The surface this binder covers is a largely acidic stretch of helices and loops, broken by a few aromatic side chains. It belongs to an Immunity protein 30 domain-containing protein from Flavobacteriaceae, and a 94-residue minibinder lays its strands across it.

Target sequence: MEIKGAIVKIKKFKVTEETEDYEISDFFDEISEQLTPIDSLVTLQKKELIDILFEFLKSQDAEMDENFSFIHFVESINKPDYEIYYPKLIKFNTENATITSILLLNRFINSLEGVALKKCVALLKNISDNNKYSKYLREFTLEFYEHQTNN

Starting binder: SAVRVKQDPNAPPDFKRLVQSIADELERLADEGIVELAFIQAWDGEIIVWIKFRSPDLEKMRERAFDMAKRKAPDYKVTAEINAQGTIKVRMRG

The two are predicted to dock like this:
Amino acid sequence: MEIKGAIVKIKKFKVTEETEDYEISDFFDEISEQLTPIDSLVTLQKKELIDILFEFLKSQDAEMDENFSFIHFVESINKPDYEIYYPKLIKFNTENATITSILLLNRFINSLEGVALKKCVALLKNISDNNKYSKYLREFTLEFYEHQTNN
Amino acid sequence: SAVRVKQDPNAPPDFKRLVQSIADELERLADEGIVELAFIQAWDGEIIVWIKFRSPDLEKMRERAFDMAKRKAPDYKVTAEINAQGTIKVRMRG
Repeated sequence: MEIKGAIVKIKKFKVTEETEDYEISDFFDEISEQLTPIDSLVTLQKKELIDILFEFLKSQDAEMDENFSFIHFVESINKPDYEIYYPKLIKFNTENATITSILLLNRFINSLEGVALKKCVALLKNISDNNKYSKYLREFTLEFYEHQTNN
Repeated sequence: SAVRVKQDPNAPPDFKRLVQSIADELERLADEGIVELAFIQAWDGEIIVWIKFRSPDLEKMRERAFDMAKRKAPDYKVTAEINAQGTIKVRMRG
């Protein structure tokens, strides 16, 4: 499957209150299996796909819950070039944090050291303290923050 | 199969055994006509189980799912909730 075909499919797929979690996983697993190998994609194609995936995450009728098929697909595009992913991940979590974006951030933190690590851990704290988010999302985030700081 | 599992193949053996034990019980419940479908995701020491029960008594099914998870992993932090689609989501962290 070519990248433009994958983008069209992703743009057509809608998460609603009627969507089962396994349907989301089946969709992204199929994309992952059928897509042209990530190593054959040039930087512009990876950027386009990452932008579409963050737009997908933001634009659904119901918030997508924890889904490792989606998580792994996003992360697979990101390797080995973190320069595209890191600023988009930070911007998304700064402006419009969701259960999925927080999970992506927490997993990304495990690969960081030094200043980048401290910045991303601080972002978890800031989300957990931000009253614009639900109590559920803030408590979900706080558990990750405590894990990252109590090692 | 009524039970789908997506898990880290490199997880510790004890974690994999726990995931398999949960999957095996859910397959038995599906064979008995109690569970319609189940989906397990298991990564980073966390197990998430979505269970669609055939019974319409969702609160009773939520309690049953919670009790199963606590029995399988008494030292894990467990939550169980009913989502908007009537599926029971169980989250387990060691």

Every structure and outcome here is a computed prediction, untested by experiment. Each variant makes replacements in the baseline, the best binder so far.

I'm curious: does L37→V/K77→R hold the target more firmly, given that L37 rests on target Y22 and K77 pairs with target E143? No, predicted binding is about as firm, and the baseline stays. V37 only grazes Y22 and R77 has no steady partner, suggesting that neither original contact is decisive here.

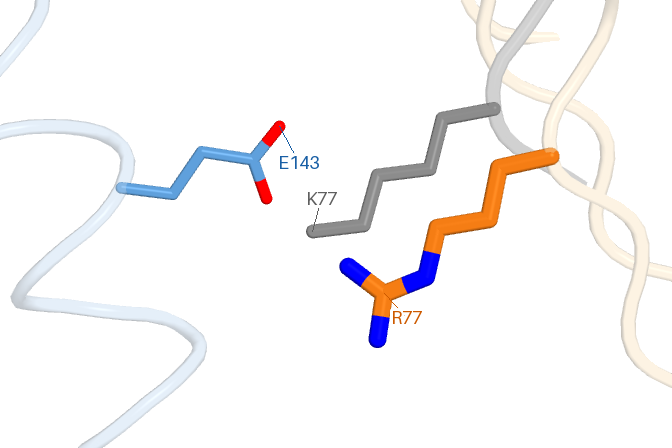
K77→R beside target E143, with the old side chain gray, the new one orange and target residues blue. In every panel, a dashed line is a polar contact in that particular model; a bond that most other predictions lack is treated as absent in the text.

After T87→F, which removes a hydrogen bond to target E20, how well does the binder bind? Far less well, by prediction, so T87 stays. No reliable bound arrangement emerges; perhaps the ring is too bulky for this spot.

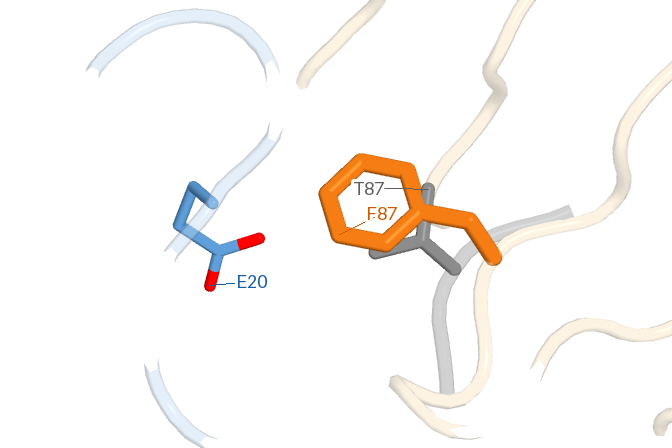
T87→F beside target E20.

Binder W43 lies against target F68 and H72, while K52 forms a salt bridge with target E20. Will the target be bound less tightly after W43→H/K52→H? Yes, weaker binding is predicted, and both are dropped. The binder cannot be placed with confidence, and either replacement could be responsible.

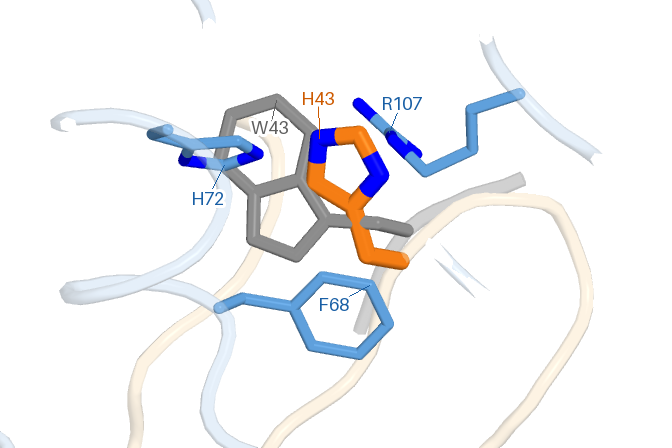
W43→H with target F68, H72 and R107.

Does L37→W, enlarging the side chain on target Y22, give a firmer hold? No, the computed hold is about the same, so leucine stays. Tryptophan reaches target E20 as well as Y22, and binder Q85 also meets E20, without evident benefit.

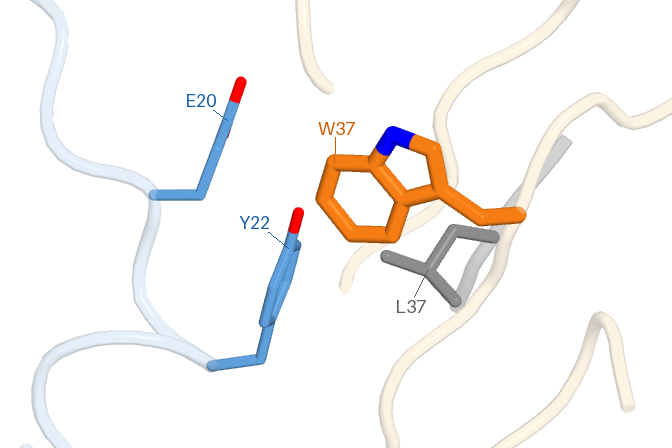
L37→W with target E20 and Y22.

Binder W50 presses against target D21 and hydrogen-bonds to it, while R93 pairs with target E143. How does binding fare after W50→V/R93→S? It is predicted to improve, and this variant becomes the baseline. V50 merely brushes D21 and S93 has no lasting contact, while binder K6 takes over from R4 in pairing with target D26. Less bulk may let the strands settle differently, though neither replacement can be credited alone.

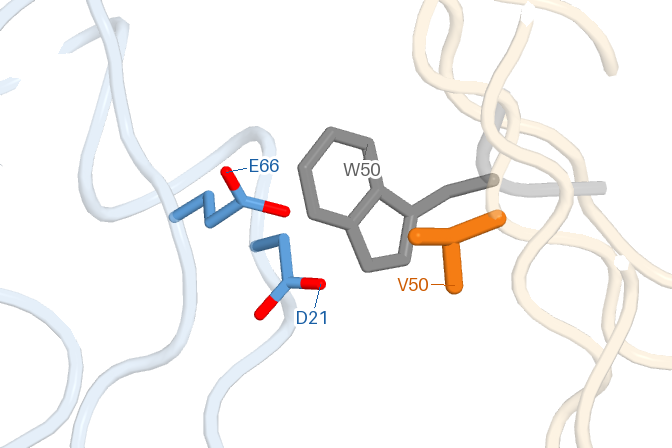
W50→V with target D21 and E66.

Will K6→R loosen binding, now that the lysine touches target S25 and pairs with both D26 and D29? Yes, modelled binding is looser, so K6 stays. Arginine keeps D29 and reaches target F68 and S69, leaving D26 to binder R4. Lysine may simply fit better along this acidic helix.

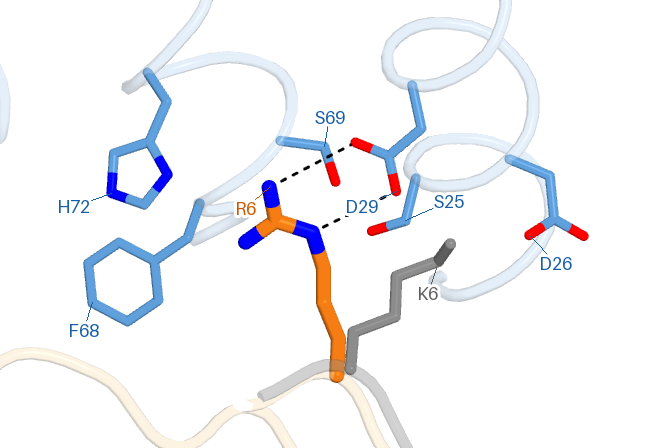
K6→R with target S25, D26, D29, F68 and S69.

In this baseline, binder T87 has no steady partner. Would you expect a firmer grip from T87→S? The predicted grip is indeed firmer, and serine is carried forward. It finds no steady partner either, so its own contacts do not explain the gain. Elsewhere, binder R4 regains target D26 and N83 hydrogen-bonds to target D65. A preference for small size at position 87 would fit both this result and the phenylalanine's.

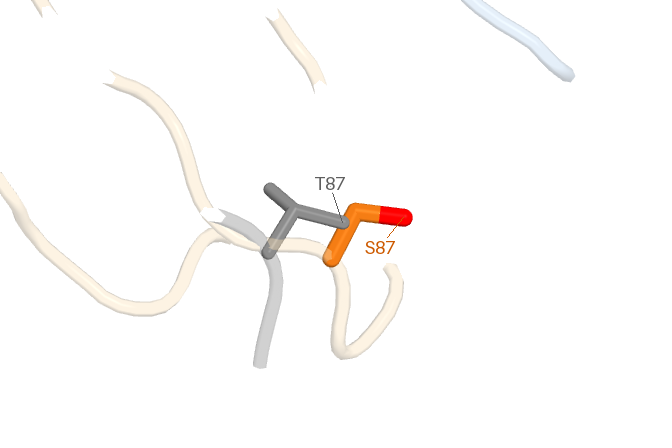
T87→S, with no target residue near enough to be drawn.

Binder E46 skims target F68, and N83 hydrogen-bonds to target D65. After E46→A/N83→K, how well is the target bound? Better, according to the prediction, and both join the baseline. A46 makes no regular contact, K83 forms salt bridges with target D21 and D65, and binder R91 pairs with target E66. Removing an acid while adding a base plausibly suits this negative surface, though the two effects cannot be separated.

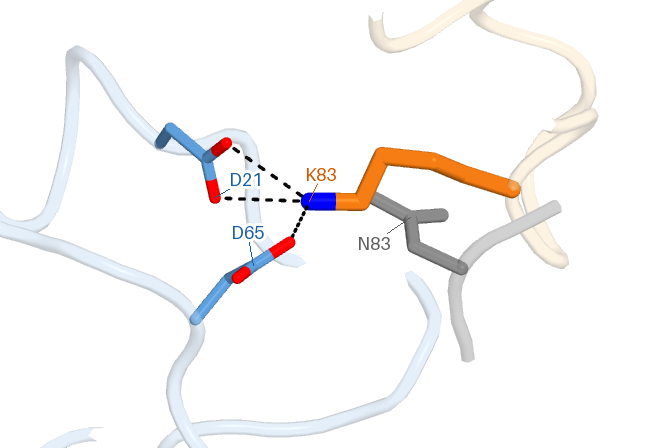
N83→K with target D21 and D65.

Binder L37 still rests on target Y22. Will L37→W weaken binding in this setting? No, predicted binding tightens, and W37 is kept. The ring spans target E20 and Y22, as it did when it made no difference, so its value apparently depends on the replacements adopted since.

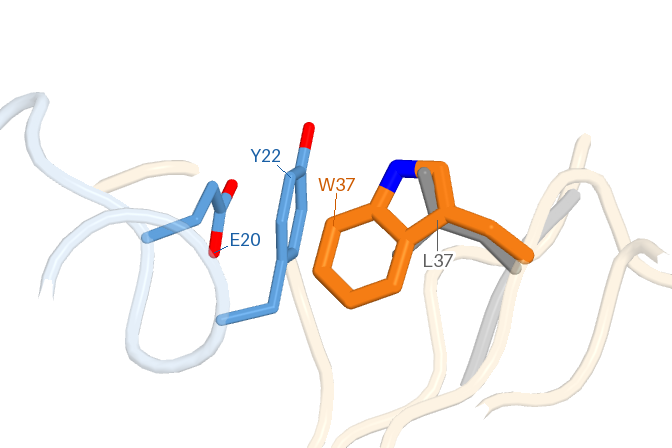
L37→W beside target E20 and Y22.

Binder F39 nestles among target D21, Y22 and S25, and K83 bridges target D21 and D65. Does F39→R/K83→H secure the target more firmly? No, far less firmly by prediction, and the baseline stands. There is no trustworthy bound structure to inspect. Losing aromatic packing could be costly, as could trading lysine for a mostly uncharged histidine.

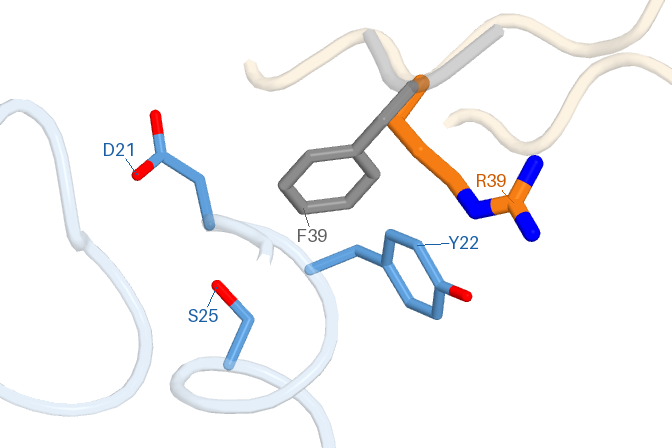
F39→R with target D21, Y22 and S25.

How well does the binder do after S93→R, which restores arginine where serine has no steady contact? Its expected binding is about as before, so serine stays. R93 now pairs with target E66, but binder Q41 loses its hydrogen bond to that residue's backbone; such shifts may cancel out.

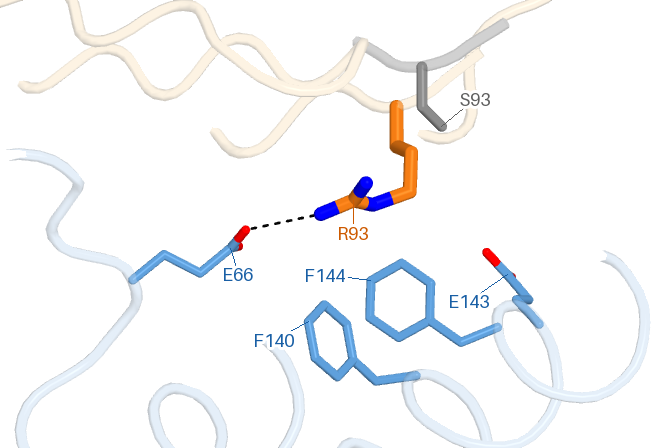
S93→R with target E66, F140, E143 and F144.

Will the hold slacken after W37→L/F39→I, given that these two rings together cover target E20, D21, Y22 and S25? Yes, the predicted hold is far weaker, and both rings stay. Each new side chain lies against Y22 alone. Leucine at 37 has already ranked below tryptophan in this setting, and the size of the drop suggests that losing F39 adds to the cost.

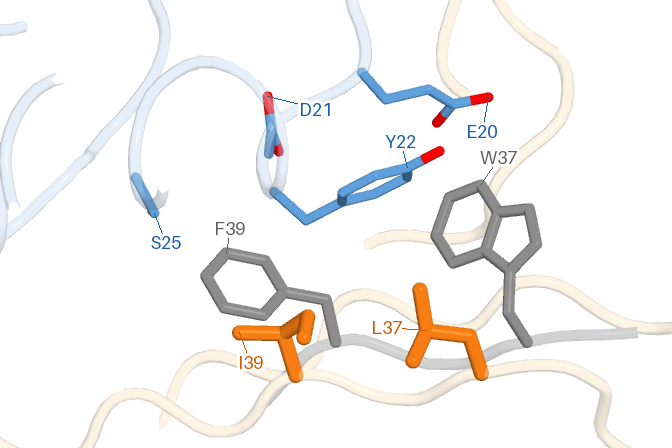
W37→L/F39→I with target E20, D21, Y22 and S25.

What do you think of A46→I: does enlarging an alanine with no steady partner make binding firmer? No, computed binding hardly changes, and alanine remains. Isoleucine reaches target F140, but binder K83 loses target D21 and Q41 loses target E66, possibly offsetting the added packing.

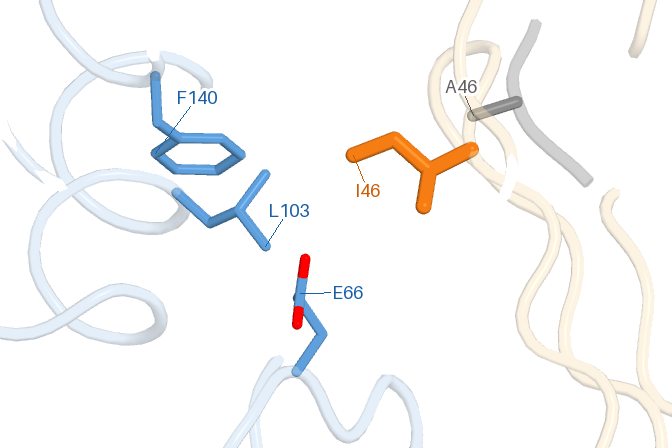
A46→I with target E66, L103 and F140.

Binder W43 covers target F68 and H72, while V50 only grazes target E20 and D21. After W43→L/V50→T, how good is the binding? Probably about as good, the prediction says, and neither is kept. L43 retains F68 but not H72, and T50 stays as peripheral as valine. Hydrophobic contact with F68 may be enough at position 43.

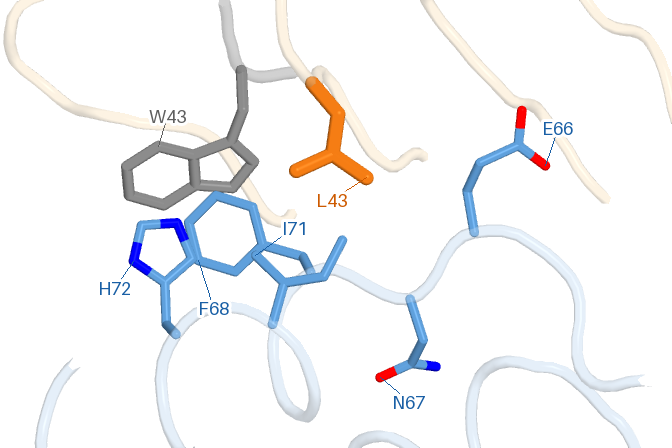
W43→L with target F68, I71 and H72.

Binder K89 pairs with target D65 and E66, and W43 still sits on target F68 and H72. Will the target be held less tightly after W43→Y/K89→R? No, tighter binding is predicted, and both are adopted. Tyrosine preserves the tryptophan's contacts, while R89 keeps D65 and E66 and picks up target D21, which binder K83 gives up. Arginine's broad charged group may suit this cluster of acids, although tyrosine could also contribute.

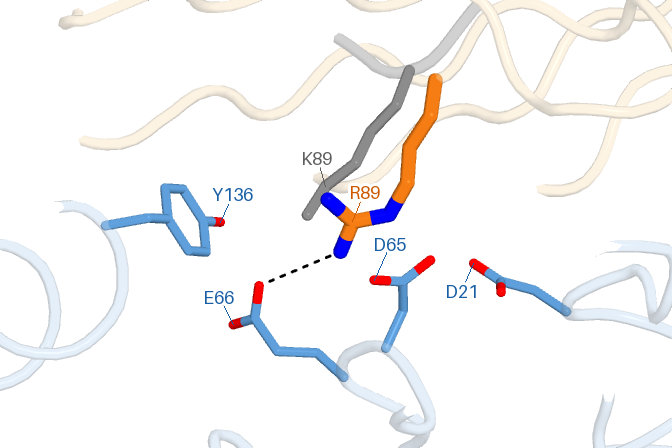
K89→R with target D21, D65, E66 and Y136.

This variant is the best overall, carrying L37→W/W43→Y/E46→A/W50→V/N83→K/T87→S/K89→R/R93→S, and it is predicted to bind far better than the starting binder.

Final binder: SAVRVKQDPNAPPDFKRLVQSIADELERLADEGIVEWAFIQAYDGAIIVVIKFRSPDLEKMRERAFDMAKRKAPDYKVTAEIKAQGSIRVRMSG

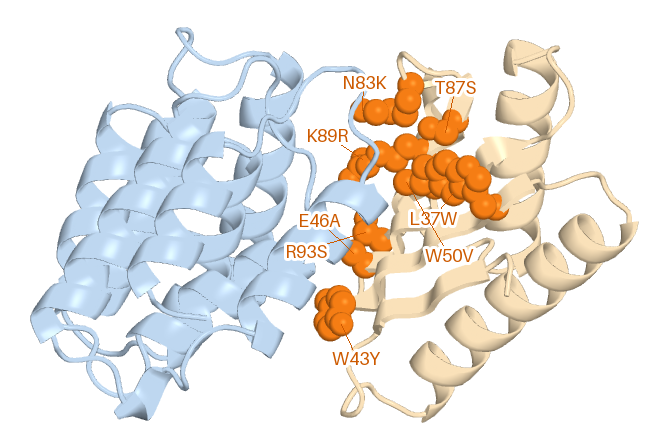
The whole final complex, with the target pale blue, the binder pale orange and side chains that differ from the start as orange spheres.

What, then, does this target want? The predictions favor aromatic side chains at binder positions 37 and 39, spread over target Y22 and its neighbors, and an aromatic or hydrophobic one at 43 against target F68. Around these they favor well-placed positive charge: binder K83, R89 and R91 facing the target's D21, D65 and E66 cluster, and binder R4 and K6 facing target D26 and D29. Binder Q41 bonds to the target backbone and D44 pairs with target R107, though no variant tests either.

The favored design keeps positions 46, 50 and 87 small and uncharged, and gains nothing from extra charge at 93. The predictions argue against a bulky ring at 87 and arginine at 6. With less certainty, because these replacements come in pairs, they also disfavor giving up F39 or placing histidine at 43, 52 or 83.